# Mutating a minibinder against tRNA-specific adenosine deaminase

The target is tRNA-specific adenosine deaminase from Pseudomonadota.

Target sequence: MPKSDGFMDAALTEARLAAAQGEVPVGAVLVMDGQIIARSGNLTRTKNDVTAHAEIAVIRAAAGVLGQERLSGADLYVTLEPCTMCAAAISFARIRRLYYGAGDPKGGAVENGVRFFAQPSCHHAPDVYSGLGEREAADILTGFFRSRRD

Starting binder sequence: DAGRFDRMSPDEAVDLLAERFHEAMGDDPRAAELAARYRDEFVRFLRENPGSEKAILIALSALYDNRDASDEELRRILREGLEEARRRRR

The two are predicted to dock like this:
């Protein structure tokens, strides 16, 4: 039975699975009513789809299983700081809480870059919590890119 | 897929939910296996409780999180999950 402190561990598992498939190792889970209702890693190479980030994949899947577009009350756990695209999707989905692991100074848009949730055009912002599993998330990314430096 | 559960028979709705849950769990065959194992229970529940597809999802998620448990434990989790989801629907 998953507990709230285990949800980032599940996202980290998805990141490791993504790495094993040759994807950038980012993982996400979406939680509703204390249960993981969607889980995915990055799928951009697998699907030939630059928008198929882990966050987008779980938002789409959760909407499908719930039969609704908005995910009010849902919590999203992702191993890397969301980019601008994903931050906007998180806002449109009305995600209640966002938990992310490692910061992303180059591509992130929550505490770095454009800081999407602070922008006037953002009409819904989740509560944001960073640093959960940060070291493990960063280590997965570092290990992945080192192995591919050829 | 815009979620058309309310336009379907209970059998069709459970089958669609099972398909979407399988995808939502990363195409893990164990998700499809659990949905198939308890399909009749889910169909009966939905017939008795129209519009409660979310309750089935929550129960199925709980089963999946405990997928290595004994058959006896899985049936207990199923019963408790459907009751809890029913109470939360209100």
């Amino acid at each position: 039975m998953p507990k709230s402190d285990g949800f980032m561990d599940a996202a980290l598992t998805e990141a490791r699975l993504a790495a094993a498939q040759g994807e950038v190792p980012v993982g996400a889970v979406l939680v509703m009513d204390g249960q993981i209702i969607a889980r995915s890693g990055n799928l951009t190479r697998t699907k030939n789809d630059v928008t198929a980030h882990a966050e987008i994949a779980v938002i789409r899947a959760a909407a499908g299983v719930l039969g609704q577009e908005r995910l009010s009350g849902a919590d999203l756990y992702v191993t890397l700081e969301p980019c601008t695209m994903c931050a906007a999707a998180i806002s449109f989905a009305r995600i209640r809480r966002l938990y992310y692991g490692a910061g992303d100074p180059k591509g992130g848009a929550v505490e770095n870059g454009v800081r999407f949730f602070a922008q006037p055009s953002c009409h819904h912002a989740p509560d944001v919590y960073s640093g959960l599993g940060e070291r493990e998330a960063a280590d997965i990314l570092t290990g992945f890119f080192r192995s591919r430096r050829d | 897929d815009a979620g058309r559960f309310d336009r379907m028979s209970p059998d069709e709705a459970v089958d669609l939910l099972a398909e979407r849950f399988h995808e939502a769990m990363g195409d893990d065959p164990r998700a499809a296996e659990l949905a198939a194992r308890y399909r009749d229970e889910f169909v009966r529940f939905l017939r008795e409780n129209p519009g409660s597809e979310k309750a089935i999802l929550i129960a199925l998620s709980a089963l999946y999180d405990n997928r290595d448990a004994s058959d006896e434990e899985l049936r207990r989790i199923l019963r408790e999950g459907l009751e809890e989801a029913r109470r939360r629907r209100r």

All structures here are computer models, and each effect on binding is predicted from them rather than measured.

## A24M, K54G and R88H

Combining A24M, K54G and R88H sharply decreases predicted affinity. In the starting binder, A24 rests against target A38 and shares a backbone hydrogen bond with target R39, while K54 forms a salt bridge with target D33. Binder R88 has no lasting contact. The mutant cannot be placed reliably, but methionine may crowd the close backbone approach, and glycine cannot supply the salt bridge. The starting design remains the parent, on which the next mutant is built.

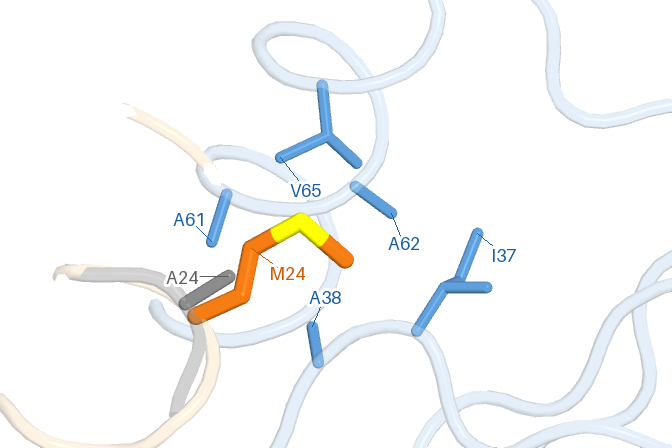
A24M overlaid on the parent's pose near target I37, A38 and V65, with the old side chain gray, the new one orange and target residues blue. The close-ups each come from a single predicted structure, whose polar contacts are dashed; the description keeps to bonds found in a majority of the models.

## E53A

The E53A mutant far outperforms the parent in silico and replaces it. Neither side chain at this helix 3 position steadily touches the target, so direct contacts do not explain the gain. Elsewhere, binder R4 gains a backbone hydrogen bond with target G67, and binder F5 extends its packing to target V65 and L66. Removing the charge may let that loop settle closer.

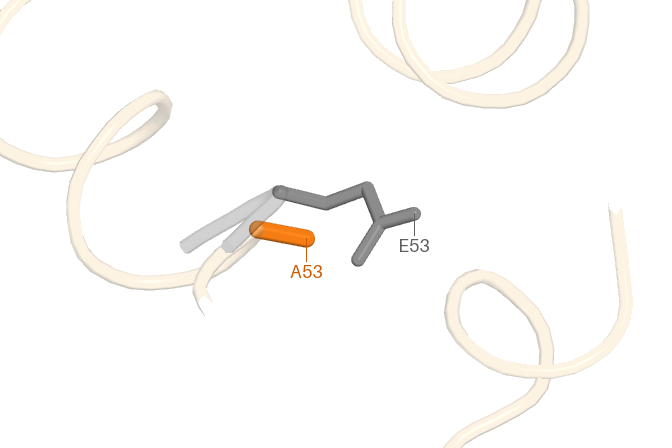
E53A, with no target residue near enough to be drawn.

## L17I, F21Y, K54E and L57R

With L17I, F21Y, K54E and L57R, predicted affinity decreases steeply, and the parent stays. Its L17 touches target V65, which F21 only grazes. Its K54 pairs with target D33, and its L57 covers target I37, V65 and L66. No dependable arrangement emerges for the mutant. Glutamate probably repels D33, and arginine would put a charge on a hydrophobic patch, though neither effect is isolated.

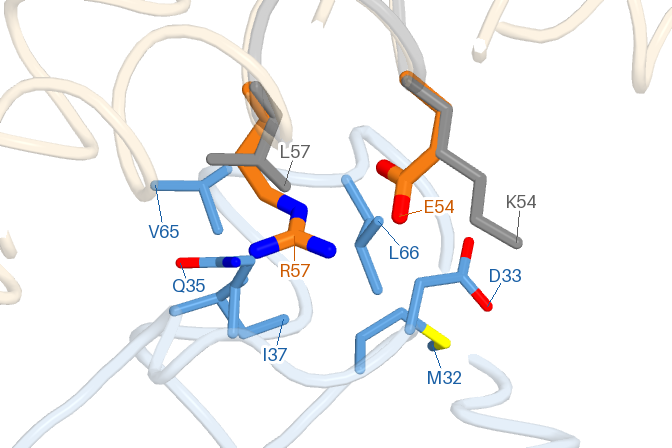
K54E and L57R overlaid on the parent's pose beside target D33, I37, V65 and L66.

## F5L

F5L alone underperforms badly in silico and is dropped. The parent's phenylalanine reaches from its loop to target V65, L66 and G67, whereas leucine holds none of them. The hydrogen bond from binder R4 and the packing of L17 also disappear, and new contacts from binder A2 to target G67 and binder Y64 to target R39 do not compensate. Hydrophobicity alone seems insufficient here; the reach and flat face of a ring may matter.

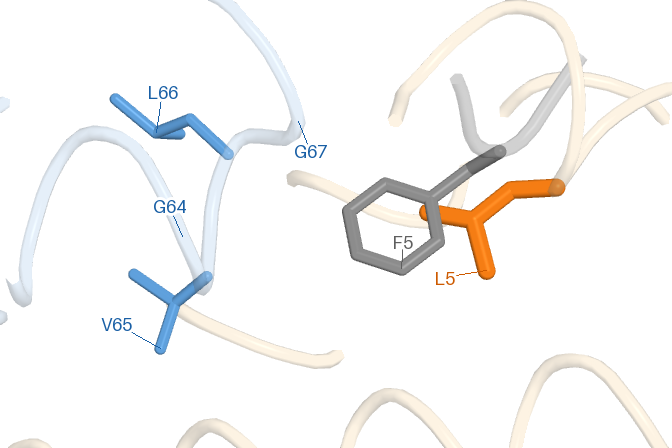
F5L beside target G64, V65, L66 and G67.

## L16A, M25S, L57E and A62I

Predicted affinity decreases greatly under L16A, M25S, L57E and A62I, so none is kept. In the parent, M25 lies along target I36 through R39, L57 covers the hydrophobic patch, and the A62 backbone hydrogen-bonds to target Q35; binder L16 has no regular partner. The mutant's placement is uncertain. Exchanging two greasy contact residues for a short polar one and an acid plausibly strips away much of the packing.

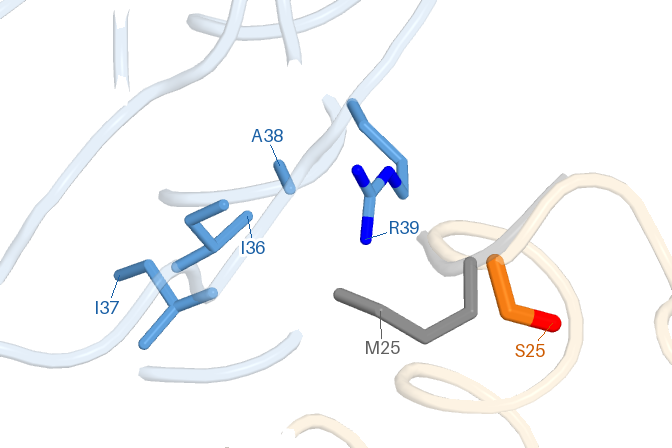
M25S overlaid on the parent's pose along target I36, I37, A38 and R39.

## F5Y, L57I and I58L

Together, F5Y, L57I and I58L increase predicted affinity, and this mutant becomes the parent. Tyrosine keeps a ring against target V65 and adds a hydrogen bond to its backbone. Binder I57 covers the same patch as leucine did, while L58 retains target D33 and Q35 but loses M32. Binder S61 gains a hydrogen bond to Q35, although the R4 and L17 contacts lapse. The tyrosine hydroxyl is an appealing explanation, but the three mutations cannot be credited separately.

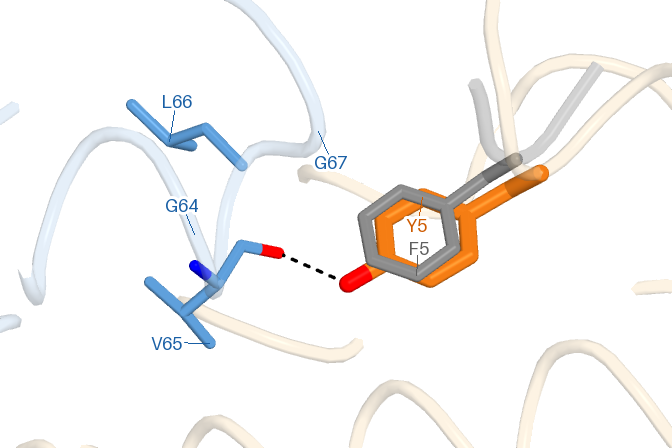
F5Y beside target G64, V65, L66 and G67.

## Y64K

Y64K causes a large decrease in predicted affinity and is discarded. In the parent, this helix 3 tyrosine leans against target R39. An aromatic ring is a good partner for arginine's flat, charged end, whereas lysine brings a like charge. Repulsion and lost packing are likely causes, though the mutant yields no trustworthy complex to inspect.

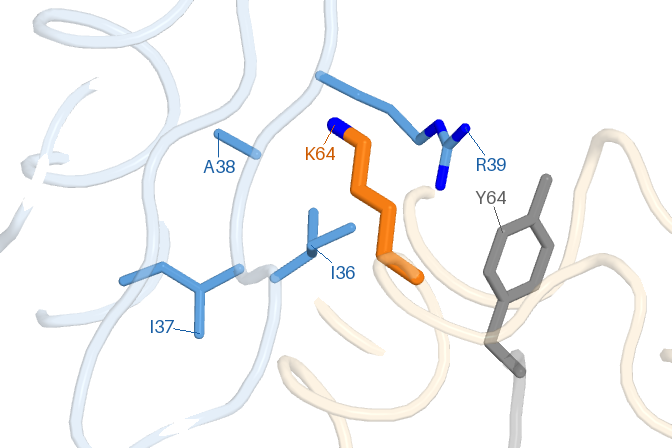
Y64K overlaid on the parent's pose near target I36 through R39.

## A59M, D65V and A69E

The mutant carrying A59M, D65V and A69E strongly underperforms in silico, leaving the parent in place. Binder D65 only brushes target Q35, I36 and R39, and valine makes no persistent contact; positions 59 and 69 make none before or after. The contacts explain little, although losing a negative charge near R39 might contribute.

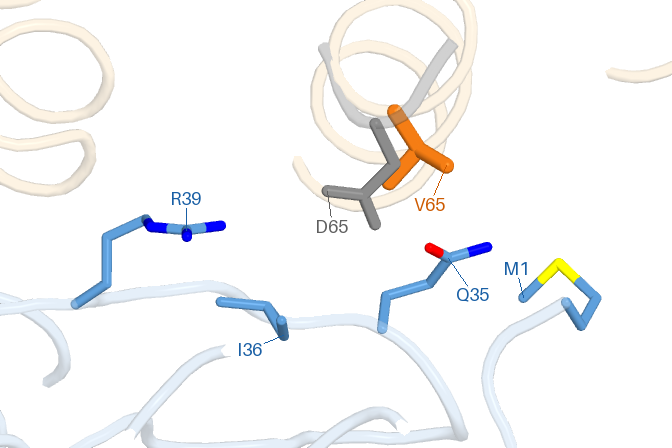
D65V near target Q35, I36 and R39.

## L17F, K54R and D65L

L17F, K54R and D65L markedly decrease predicted affinity and are not carried forward. Binder K54 had packed against target M32 and paired with D33, but arginine merely skims them despite keeping the charge. Binder positions 17 and 65 stay peripheral. Binder Y5 and L58 gain contacts, while S61 loses its hydrogen bond to target Q35. Lysine's geometry may suit the salt bridge better, but the acid at 65 is also gone again.

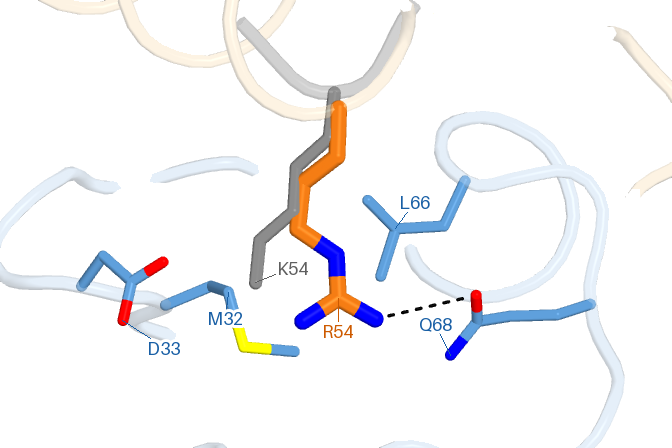
K54R beside target M32, D33 and L66.

## S61F

On its own, S61F underperforms by a wide margin in silico, so serine stays. That small helix 3 residue hydrogen-bonds to target Q35 and the backbone of I36. Phenylalanine instead reaches target I37 and V65. Although binder Y5 and A24 add contacts, M25 loses target A38 and R39, and binder K54 loses its salt bridge. The ring appears to wedge into a tight space and displace its neighbors.

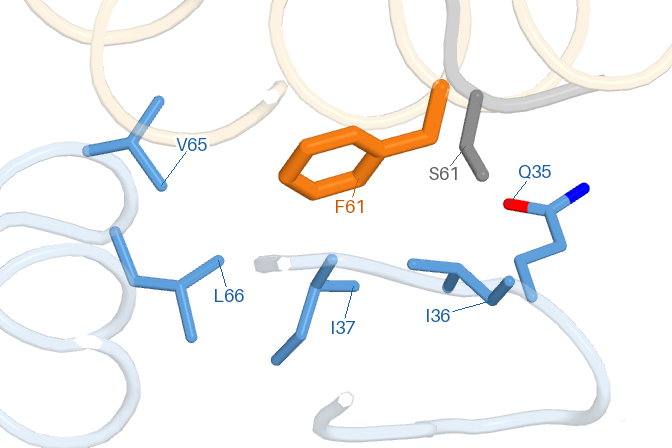
S61F among target Q35, I36, I37 and V65.

## M25R

Predicted affinity decreases sharply with M25R, and the parent is retained. Methionine at the end of helix 1 spans target I36, I37, A38 and R39, where its flexible, nonpolar chain can mold to the surface. The mutant has no convincing bound position. Arginine would probably bury a charge there, close to the target's own positive R39.

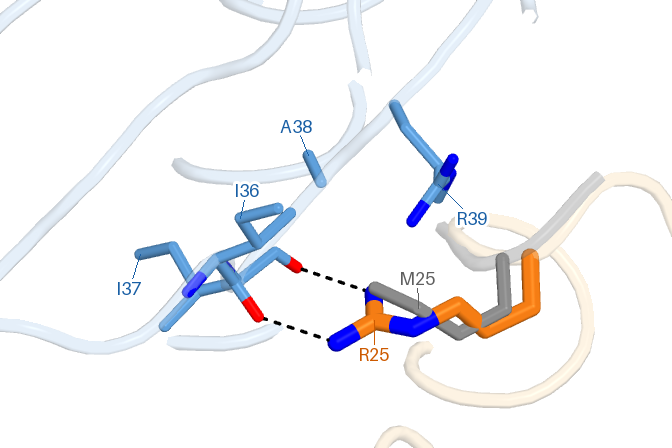
M25R overlaid on the parent's pose along target I36 through R39.

## D11E, L17I, G26Q and S61A

The combination of D11E, L17I, G26Q and S61A outperforms the parent in silico and takes its place. Binder G26, in a loop, scarcely reached target R39; glutamine hydrogen-bonds to that residue's backbone and lies against both R39 and S40. Binder A61 gives up serine's hydrogen bonds but still fits against target Q35, suggesting that smallness matters more than the hydroxyl. Binder E11 and I17 make no sustained contact, while Y5 adds a hydrogen bond to the target G64 backbone and L58 regains target M32. Glutamine may drive the gain, but it is not tested alone.

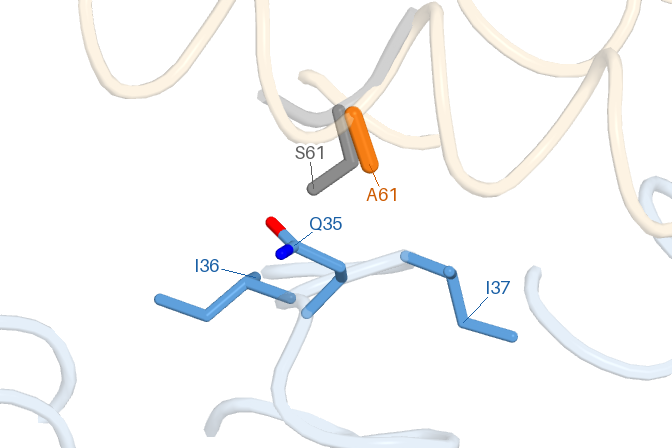
S61A beside target Q35, I36 and I37.

## F21L, M25S, L58I and L74R

A large decrease in predicted affinity follows F21L, M25S, L58I and L74R, and all are dropped. Serine keeps only a faint touch on target R39 where methionine covered I36 through R39, and binder A61 loses target Q35. Binder I58 preserves leucine's contacts, and position 74 stays off the interface. Closer packing of binder L21 on target I37 and V65 and a salt bridge from binder D65 to R39 do not rescue the mutant. Losing methionine is the likeliest cause, consistent with M25R.

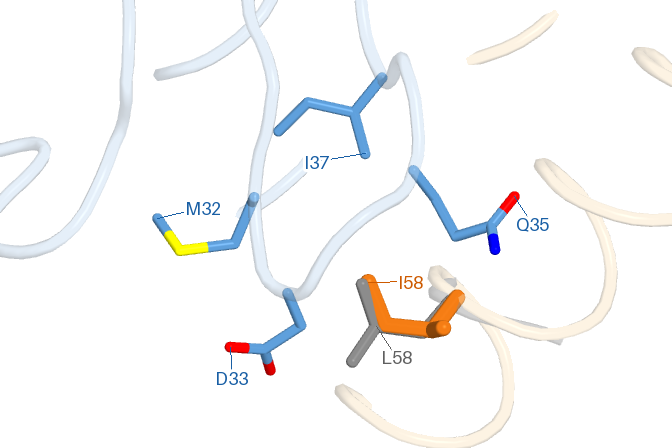
L58I beside target M32, D33 and Q35.

## D65E

D65E leaves predicted affinity essentially unchanged, so the parent keeps aspartate. That residue has no steady contact in this parent, while the longer glutamate forms a salt bridge with target R39. An exposed ion pair may barely repay the cost of shedding water and fixing a flexible side chain, so an added contact need not improve a design.

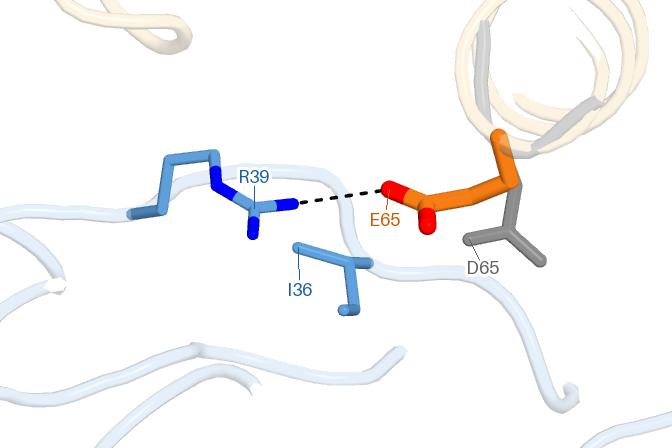
D65E near target I36 and R39.

## D1L, R20H, A24T and A61K

With D1L, R20H, A24T and A61K, the mutant heavily underperforms in silico and is set aside. In the parent, D1 has no stable partner, R20 lies over target G64 and V65, A24 sits against target A38 and R39, and A61 meets target Q35. The mutant cannot be positioned with confidence. Threonine and lysine may overfill the two alanine sites, and histidine may lack arginine's reach.

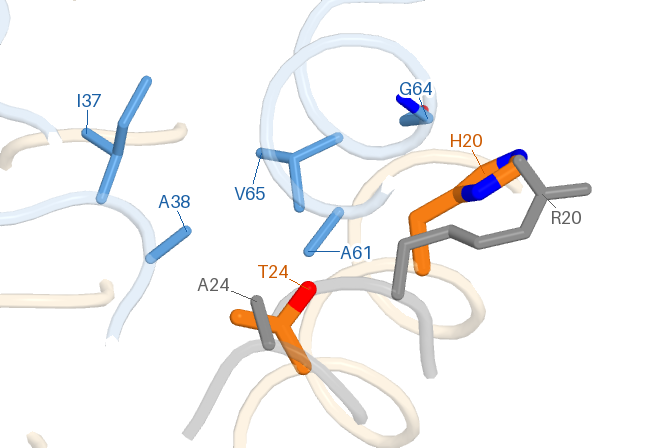
A24T and R20H overlaid on the parent's pose near target A38, G64 and V65.

## Y5A, F21I, I57Y and L58K

Y5A, F21I, I57Y and L58K greatly decrease predicted affinity, and the parent stands. Alanine loses tyrosine's hold on target G64 through L66, and the binder is modelled in a different place. Its residue 57 moves from target V65 and L66 to Y129 and S130, its residue 58 leaves target M32, D33 and Q35 for a salt bridge with E111, and its I21 grazes target L132. These new contacts probably reflect the loss of the original fit.

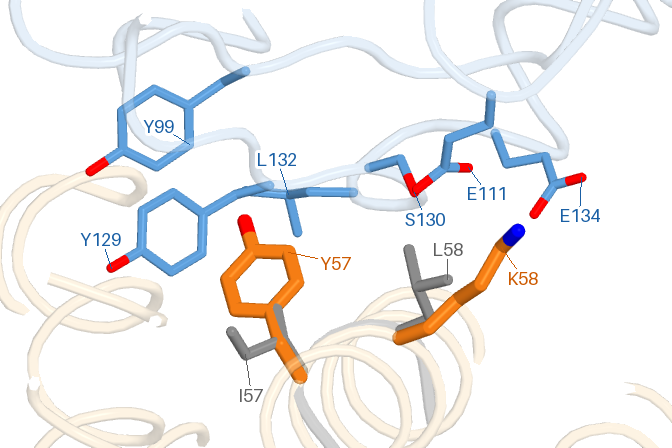
I57Y and L58K near target E111, Y129 and S130, with the parent overlaid on the mutant's pose.

## The resulting design and what the target favors

The best design overall carries F5Y, D11E, L17I, G26Q, E53A, L57I, I58L and S61A. It far outperforms the starting binder in silico, and its interface is modelled with confidence.

Final binder sequence: DAGRYDRMSPEEAVDLIAERFHEAMQDDPRAAELAARYRDEFVRFLRENPGSAKAIILALAALYDNRDASDEELRRILREGLEEARRRRR

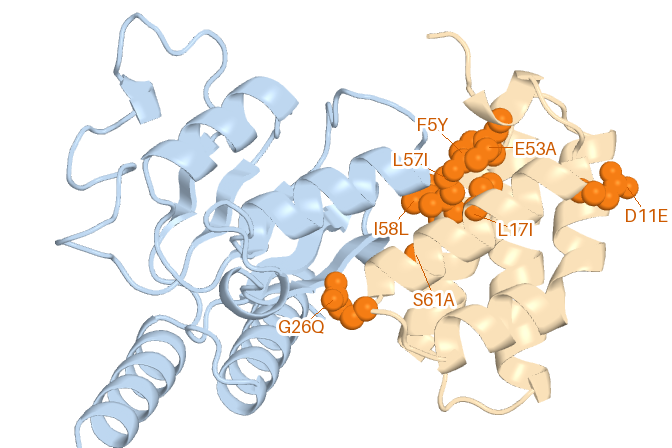
The whole final complex, with the target pale blue, the binder pale orange and side chains that differ from the start as orange spheres.

The predictions favor a binder that covers both the target's M32 to S40 stretch and its helix end at G64 to L66. At the helix end, they favor an aromatic residue at binder position 5, with tyrosine able to hydrogen-bond to the backbone, and isoleucine or leucine at 57, with R20 alongside. Along the strand, they favor methionine at binder position 25 and small residues at 61 and probably 24. Binder Q26, L58 and the K54 salt bridge to target D33 also appear useful, though they change only in combinations. Single mutants support alanine over glutamate at 53 and tyrosine over lysine at 64, while either acid serves at 65.

The predictions disfavor charge at binder positions 25 and 57, bulk where the two proteins approach closely, and loss of the ring at 5. New contacts elsewhere do not make up for disturbing this central packing.